# Reading a nanobody interface, replacement by replacement

The target is a HipA N-terminal subdomain 1 domain-containing protein from Rhodobacterales, or possibly one domain of it.

Target sequence: MLFTARHGLSQSQIAFVRYPDLSALPDRPGLFALLGPRSAGQAGPLYFGHADHSMLRQIPQDPGFGHAIRRGLTGFAAAYLPSGVDPRALVDALAANYDAPVNAAAHALAEIEHAQAKIHKKSRARQLIAH

Starting nanobody: QVQLVESGGGLVQAGGSLRLSCAASGFTGDIYSVAWYRQAPGKEREWVAAINTFGGATRYADSVKGRFTISRDNAKNTVYLQMNSLKPEDTAVYYCNVQALDDGGRVYTYWGQGTQVTVSA

This is the structural model for those sequences.
Amino acid sequence: MLFTARHGLSQSQIAFVRYPDLSALPDRPGLFALLGPRSAGQAGPLYFGHADHSMLRQIPQDPGFGHAIRRGLTGFAAAYLPSGVDPRALVDALAANYDAPVNAAAHALAEIEHAQAKIHKKSRARQLIAH
Amino acid sequence: QVQLVESGGGLVQAGGSLRLSCAASGFTGDIYSVAWYRQAPGKEREWVAAINTFGGATRYADSVKGRFTISRDNAKNTVYLQMNSLKPEDTAVYYCNVQALDDGGRVYTYWGQGTQVTVSA
């Protein structure tokens, strides 16, 4: 199956191999997609991620995996890590292009946490200046 | 202790049927997936079928679609593999594979001991 990542003006089509189960995944680095029901029960990408060492060992510890399970995870897809591209940026591009709901929820939470930390830093700085 | 008990293997003629069972106990977390794998002599272990406990979705390898049915009894915490129209190529040790979340949100995989299925011509 092919997934498209957009990088500004360029696009990359990445060939993913479908795997039916976690224990059928290869023990290697890679990009991965967690697949499950989308609108009306149609299967599609719930979450994109990467593993720098072993998808088989690292996916079980990825925080997106538990969230994908709760959304009805039904399958896996994997690709090799491309040379010369930051895998995190590539995952973000894939997740955005397919509106992967688990990545979107994780991004929204991180934005809230960042904004809260910024508010705490400003509040603490104001206290130090005022006194 | 986590325990997986497989049963239902045996010797059967081609065209016959068998029903495998995988009974799970001792899990402190949630079992989210149960799968059957098989390994024939001299071959790599291969995935056969799976059922997700969340939503009940089932999946099958192309080689067994239409002949095998995976099902679950939540009350007994047992998963079944109904194998119909058996072929000599289905001869293998069949393994139950369970994936569960622990209290920390990590996923762990457990394997059964295997049950032999032999299909004679």

On the target, the site joins a loop (Pro20, Asp21) and its adjoining helix (Leu22 to Ala24) with the helical residues Pro60, Gln61, Phe65, Ile69 and Arg70. Leu73 in a loop and Thr74 in a strand also take part. Numbering runs sequentially along each chain and follows no antibody scheme.

All structures and outcomes here are computed, and none has been confirmed by experiment. Each mutant is made from, and compared with, the baseline, meaning the best design so far.

## 1. Position 32

Tyr32, in the binder's CDR1 loop, rests against target Ile69. What follows from changing tyrosine 32 to tryptophan?

Prediction: Essentially no change, so tyrosine stays. The larger ring reaches target Phe65 and Leu73 as well as Ile69, but the extra contacts bring no evident benefit.

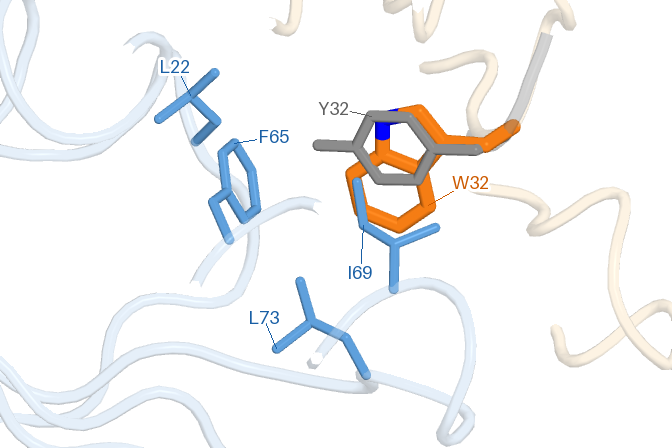
Tyrosine 32 (old side chain, gray) to tryptophan (new, orange), with target Leu22, Phe65, Ile69 and Leu73 in blue. Here and below, any dashes link polar atoms that lie close in one sampled model; a bond that most other predictions lack is treated as absent in the text.

## 2. Position 32

What if a smaller ring faces target Ile69, with tyrosine 32 to histidine?

Prediction: A large loss, and the binder can no longer be placed reliably. Histidine may be too small and polar for this hydrophobic patch.

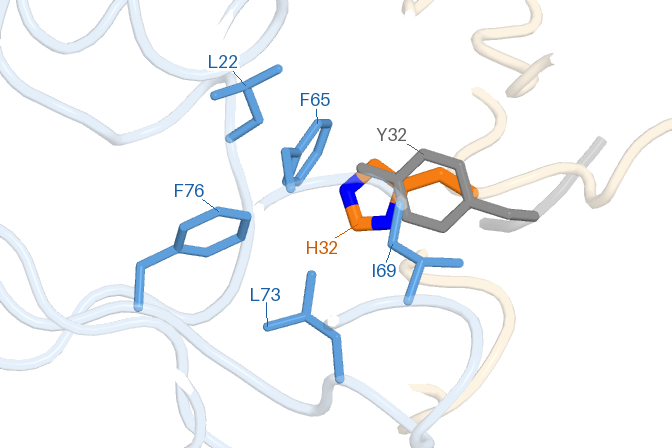
Tyrosine 32 to histidine, near target Phe65, Ile69 and Leu73.

## 3. Positions 54 and 59

In CDR2, Phe54 lies against target Arg70, while Arg59 touches target Thr74 and hydrogen-bonds to the backbone of Pro20 and Thr74. How does a mutant fare with phenylalanine 54 to alanine and arginine 59 to glycine?

Prediction: The loss is large, with no dependable model of the complex. Stripping both side chains probably costs packing and hydrogen bonds, though their shares cannot be separated.

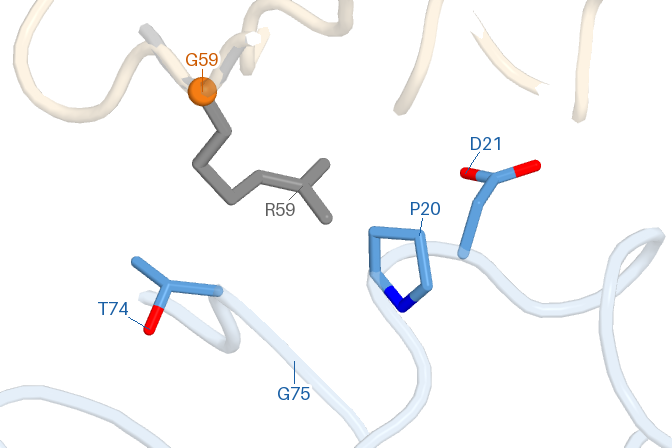
Arginine 59 to glycine, overlaid on the baseline pose, with target Pro20, Asp21 and Thr74.

## 4. Position 59

Binder Arg59 bonds to the target backbone at Pro20 and Thr74. What does arginine 59 to tyrosine do alone?

Prediction: It brings a large loss and leaves the binding mode uncertain. A rigid phenol probably cannot imitate arginine's long, flexible reach toward backbone carbonyls.

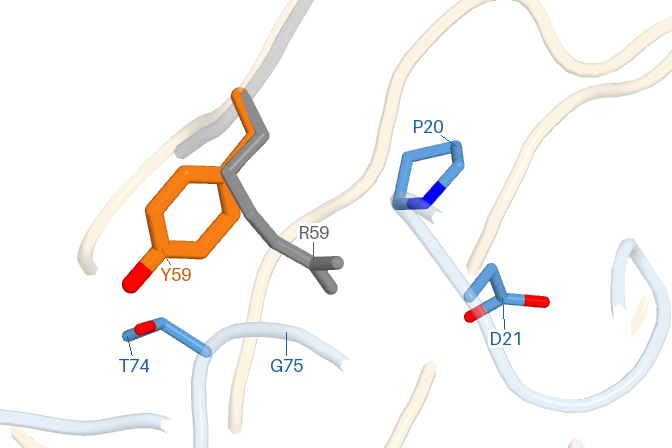
Arginine 59 to tyrosine, overlaid on the baseline pose, beside target Pro20, Asp21 and Thr74.

## 5. Positions 54 and 97

Binder Phe54 meets target Arg70, and Asn97 in CDR3 hydrogen-bonds to target Ser23. What comes of phenylalanine 54 to tryptophan with asparagine 97 to tyrosine?

Prediction: A large loss results, without a trustworthy pose. Either bulkier side chain could crowd the interface.

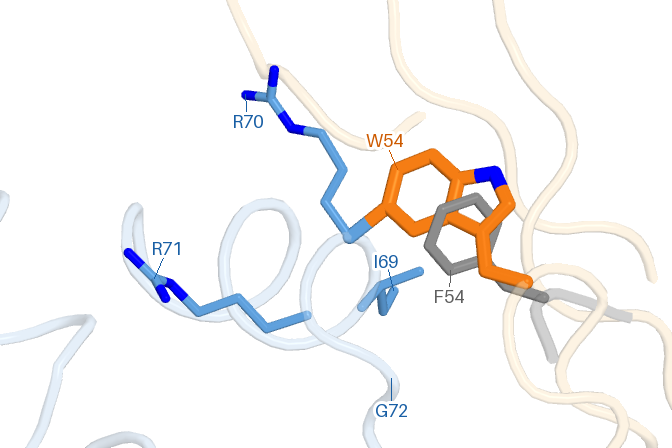
Phenylalanine 54 to tryptophan, with target Ile69, Arg70, Arg71 and Gly72.

## 6. Positions 55 and 101

Gly55 in CDR2 has no consistent target contact, and Leu101 in CDR3 only grazes target Ile69. What happens with glycine 55 to isoleucine and leucine 101 to isoleucine?

Prediction: A gain, and this mutant becomes the baseline. Ile55 now covers target Gly72, and Ile101 sits against target Gly66. Glycines leave the backbone exposed, so nonpolar side chains can plausibly fit closely there. Either replacement, or both, could be responsible.

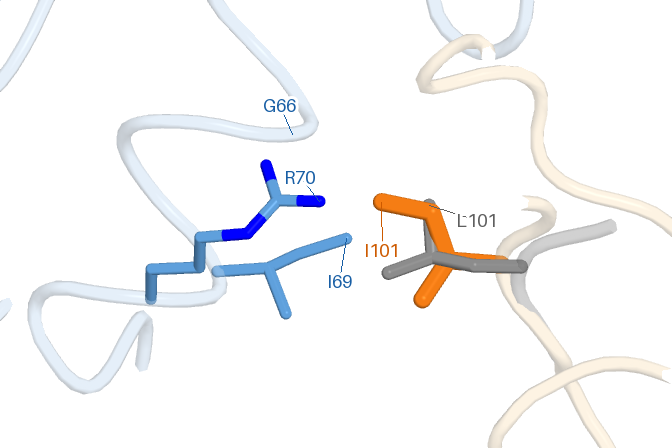
Leucine 101 to isoleucine, with target Gly66, Ile69 and Arg70.

## 7. Positions 32 and 99

Binder Tyr32 touches target Ile69, while Gln99 in CDR3 hydrogen-bonds to target Asp21 and leans on Leu22. How do tyrosine 32 to isoleucine and glutamine 99 to leucine fare together?

Prediction: The pair produces a large loss, and no convincing complex emerges. Losing the ring may matter, as may facing the target's charged Asp21 with a side chain that cannot hydrogen-bond.

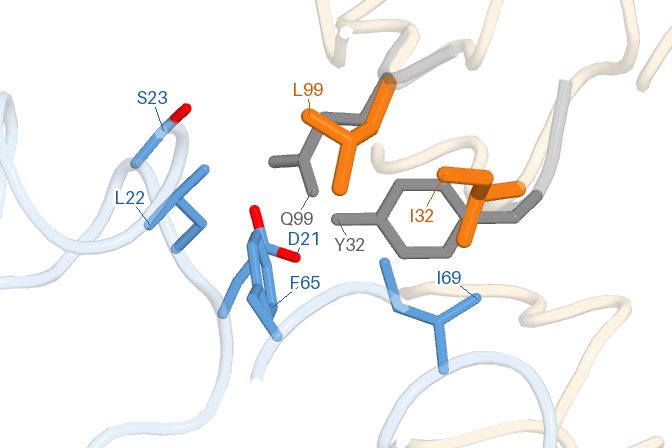
Tyrosine 32 to isoleucine and glutamine 99 to leucine, overlaid on the baseline pose, with target Asp21, Leu22, Phe65 and Ile69.

## 8. Positions 59 and 99

Binder Arg59 bonds to the target backbone at Pro20 and Thr74, and binder Gln99 to target Asp21. What is the effect of arginine 59 to valine plus glutamine 99 to asparagine?

Prediction: Another large loss, with the binder's placement unresolved. Valine's side chain offers no hydrogen bonds, and asparagine's shorter amide may not reach, but neither explanation is tested alone.

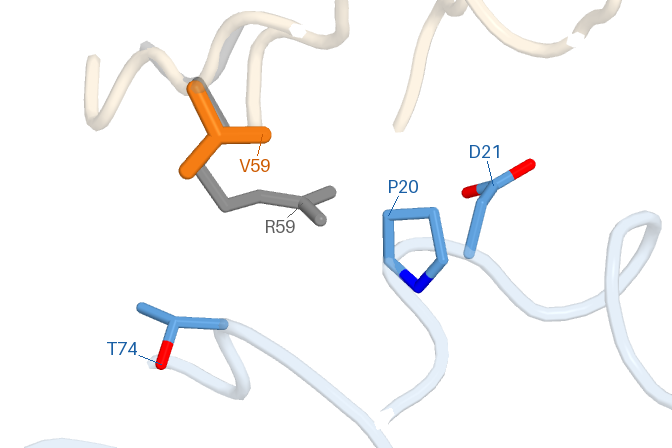
Arginine 59 to valine, overlaid on the baseline pose, near target Pro20, Asp21 and Thr74.

## 9. Position 107

Val107 in CDR3 nestles against target Pro60 and Phe65 and shares a backbone-to-backbone hydrogen bond with Pro60. What does valine 107 to serine do?

Prediction: The mutant suffers a large loss. Serine still touches both residues, but the backbone bond disappears. Binder Gln99 switches its hydrogen bond from target Asp21 to Ser23, while binder Tyr32 and Phe54 pick up target Phe65 and Arg70, respectively. Valine's branched, nonpolar side chain may help hold CDR3 in register.

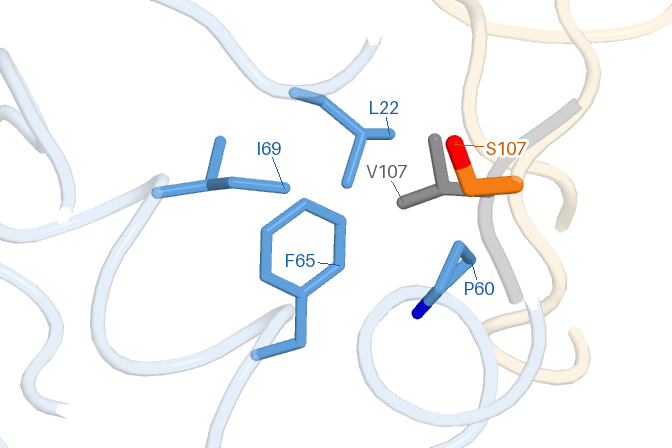
Valine 107 to serine, with target Leu22, Pro60, Phe65 and Ile69.

## 10. Positions 97 and 107

Binder Asn97 bonds to target Ser23, and binder Val107 meets target Pro60 and Phe65. What if asparagine 97 to serine accompanies valine 107 to serine?

Prediction: A loss, though milder than with Ser107 alone. Ser97 makes no lasting contact, and Ser107 touches only target Pro60. Binder Gln99 lets go of target Asp21, and binder Ile101 of target Gly66, while binder Tyr32 and Phe54 again add target Phe65 and Arg70. These contacts do not explain why the loss is smaller.

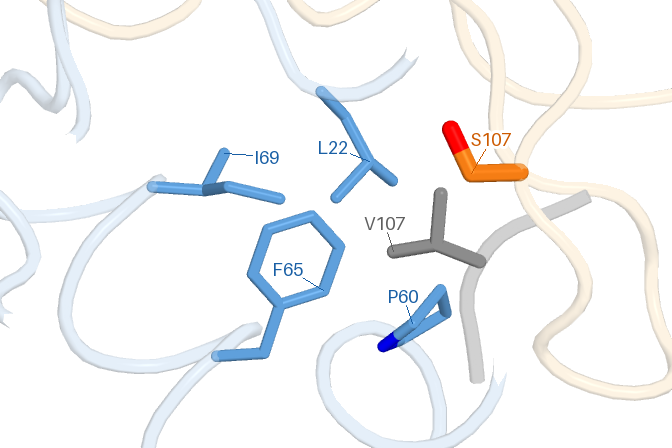
Valine 107 to serine in the double mutant, with target Leu22, Pro60, Phe65 and Ile69.

## 11. Position 54

In this baseline, binder Phe54 rests on target Ile69. What does adding a hydroxyl do, with phenylalanine 54 to tyrosine?

Prediction: The result is a loss. Tyrosine keeps the Ile69 contact, so the cause is unclear. Perhaps the hydroxyl sheds water without finding a partner.

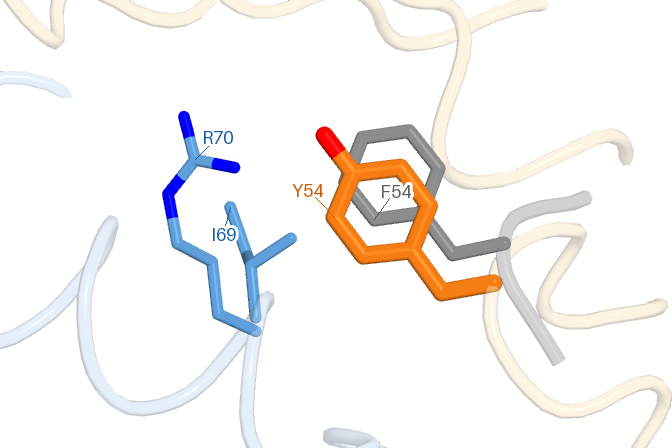
Phenylalanine 54 to tyrosine, beside target Ile69 and Arg70.

## 12. Position 33

Ser33 in CDR1 just brushes target Asp21. What follows from serine 33 to asparagine?

Prediction: The mutant is about level with the baseline, so serine stays. Asn33 hydrogen-bonds to target Asp21, but binder Gln99 leaves that residue for target Ser23. The new bond seems to be an exchange with no net benefit.

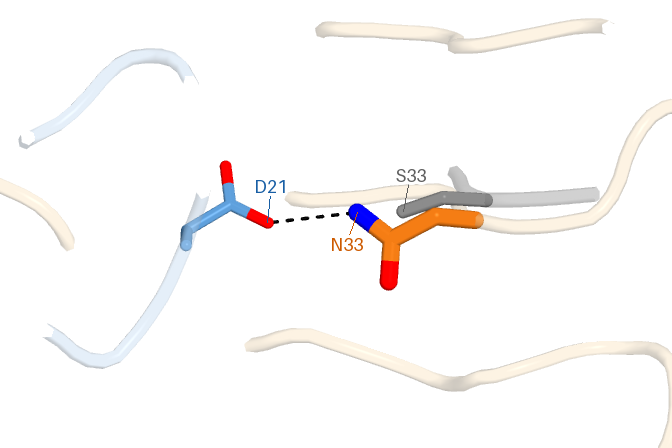
Serine 33 to asparagine, with target Asp21.

## 13. Position 52

Asn52 in CDR2 hydrogen-bonds to the backbone of target Leu73. How does asparagine 52 to leucine fare?

Prediction: There is a large loss, and the modelled docking becomes unreliable. Leucine is similar in size but nonpolar, so it may leave a target backbone group covered and unpaired.

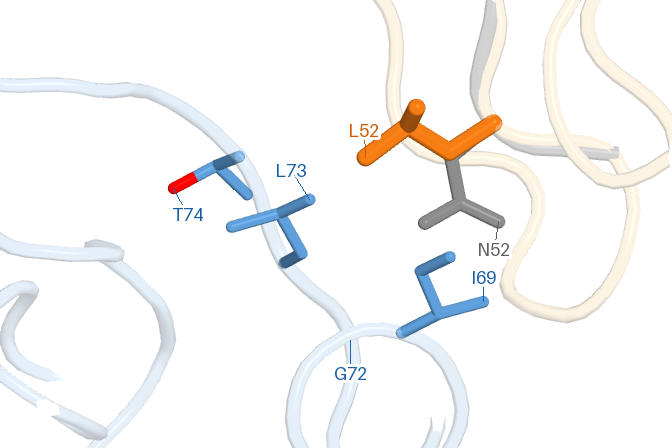
Asparagine 52 to leucine, overlaid on the baseline pose, with target Gly72, Leu73 and Thr74.

## 14. Position 32

Binder Tyr32 still touches target Ile69, but the baseline now carries Ile55 and Ile101. What does tyrosine 32 to tryptophan do here?

Prediction: This time it yields a gain and joins the baseline. Trp32 spans target Phe65, Ile69 and Leu73, just as in mutant 1, so its contacts alone do not explain the difference. One or both isoleucines may seat the binder so that the broader ring becomes useful.

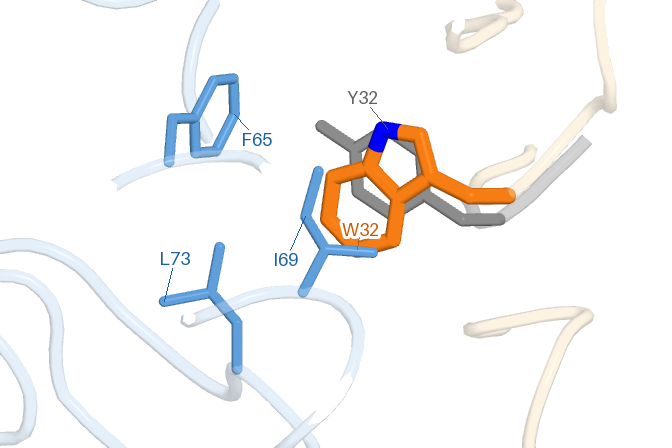
Tyrosine 32 to tryptophan, with target Phe65, Ile69 and Leu73.

## 15. Position 54

With Trp32 in the binder, Phe54 contacts target Ile69 and Arg70. What does phenylalanine 54 to tyrosine do in this setting?

Prediction: Again a loss, so phenylalanine stays. Tyrosine holds Ile69 but gives up Arg70. Since mutant 11 falls behind without losing a contact, a poorly accommodated hydroxyl is the likelier shared cause.

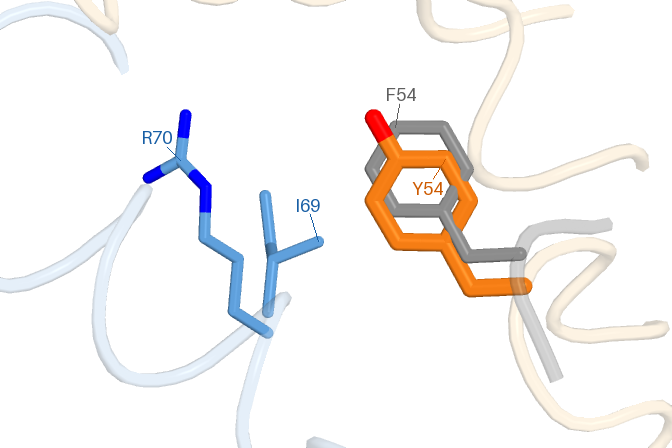
Phenylalanine 54 to tyrosine, with target Ile69 and Arg70.

## What this target wants from a binder

The best design is mutant 14, which combines tyrosine 32 to tryptophan, glycine 55 to isoleucine and leucine 101 to isoleucine. It shows a large predicted gain over the start, and its interface is modelled with confidence.

Final sequence: QVQLVESGGGLVQAGGSLRLSCAASGFTGDIWSVAWYRQAPGKEREWVAAINTFIGATRYADSVKGRFTISRDNAKNTVYLQMNSLKPEDTAVYYCNVQAIDDGGRVYTYWGQGTQVTVSA

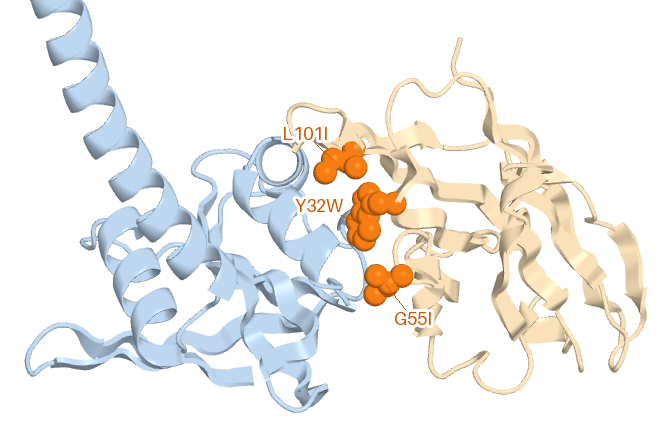
The whole final complex, with the target pale blue, the binder pale orange, and binder Trp32, Ile55 and Ile101 as orange spheres.

The predictions favor nonpolar cover for the target surface from Pro60 to Leu73. That means a large aromatic at binder position 32, phenylalanine at 54 and valine at 107, plus isoleucines at 55 and 101, tested only as a pair, over the target's glycines.

They also favor keeping the binder's polar contacts: Arg59 for the target backbone and, on evidence from double mutants only, Gln99 for target Asp21. Binder Asn52 is preferred to leucine, although its hydrogen bond is not among the final contacts. Binder Asn97 still bonds to target Ser23, but is not shown to be essential. Framework residues Tyr37, Trp47 and Trp111, never varied, cover much of the target's Pro20 to Ala24 stretch.

The predictions argue against histidine at binder position 32, a hydroxyl at 54 or 107, and giving up the side chains at 52 and 59 that suit exposed backbone. Extra contacts alone do not ensure a predicted gain, and a neutral replacement can be worth retesting once the baseline changes.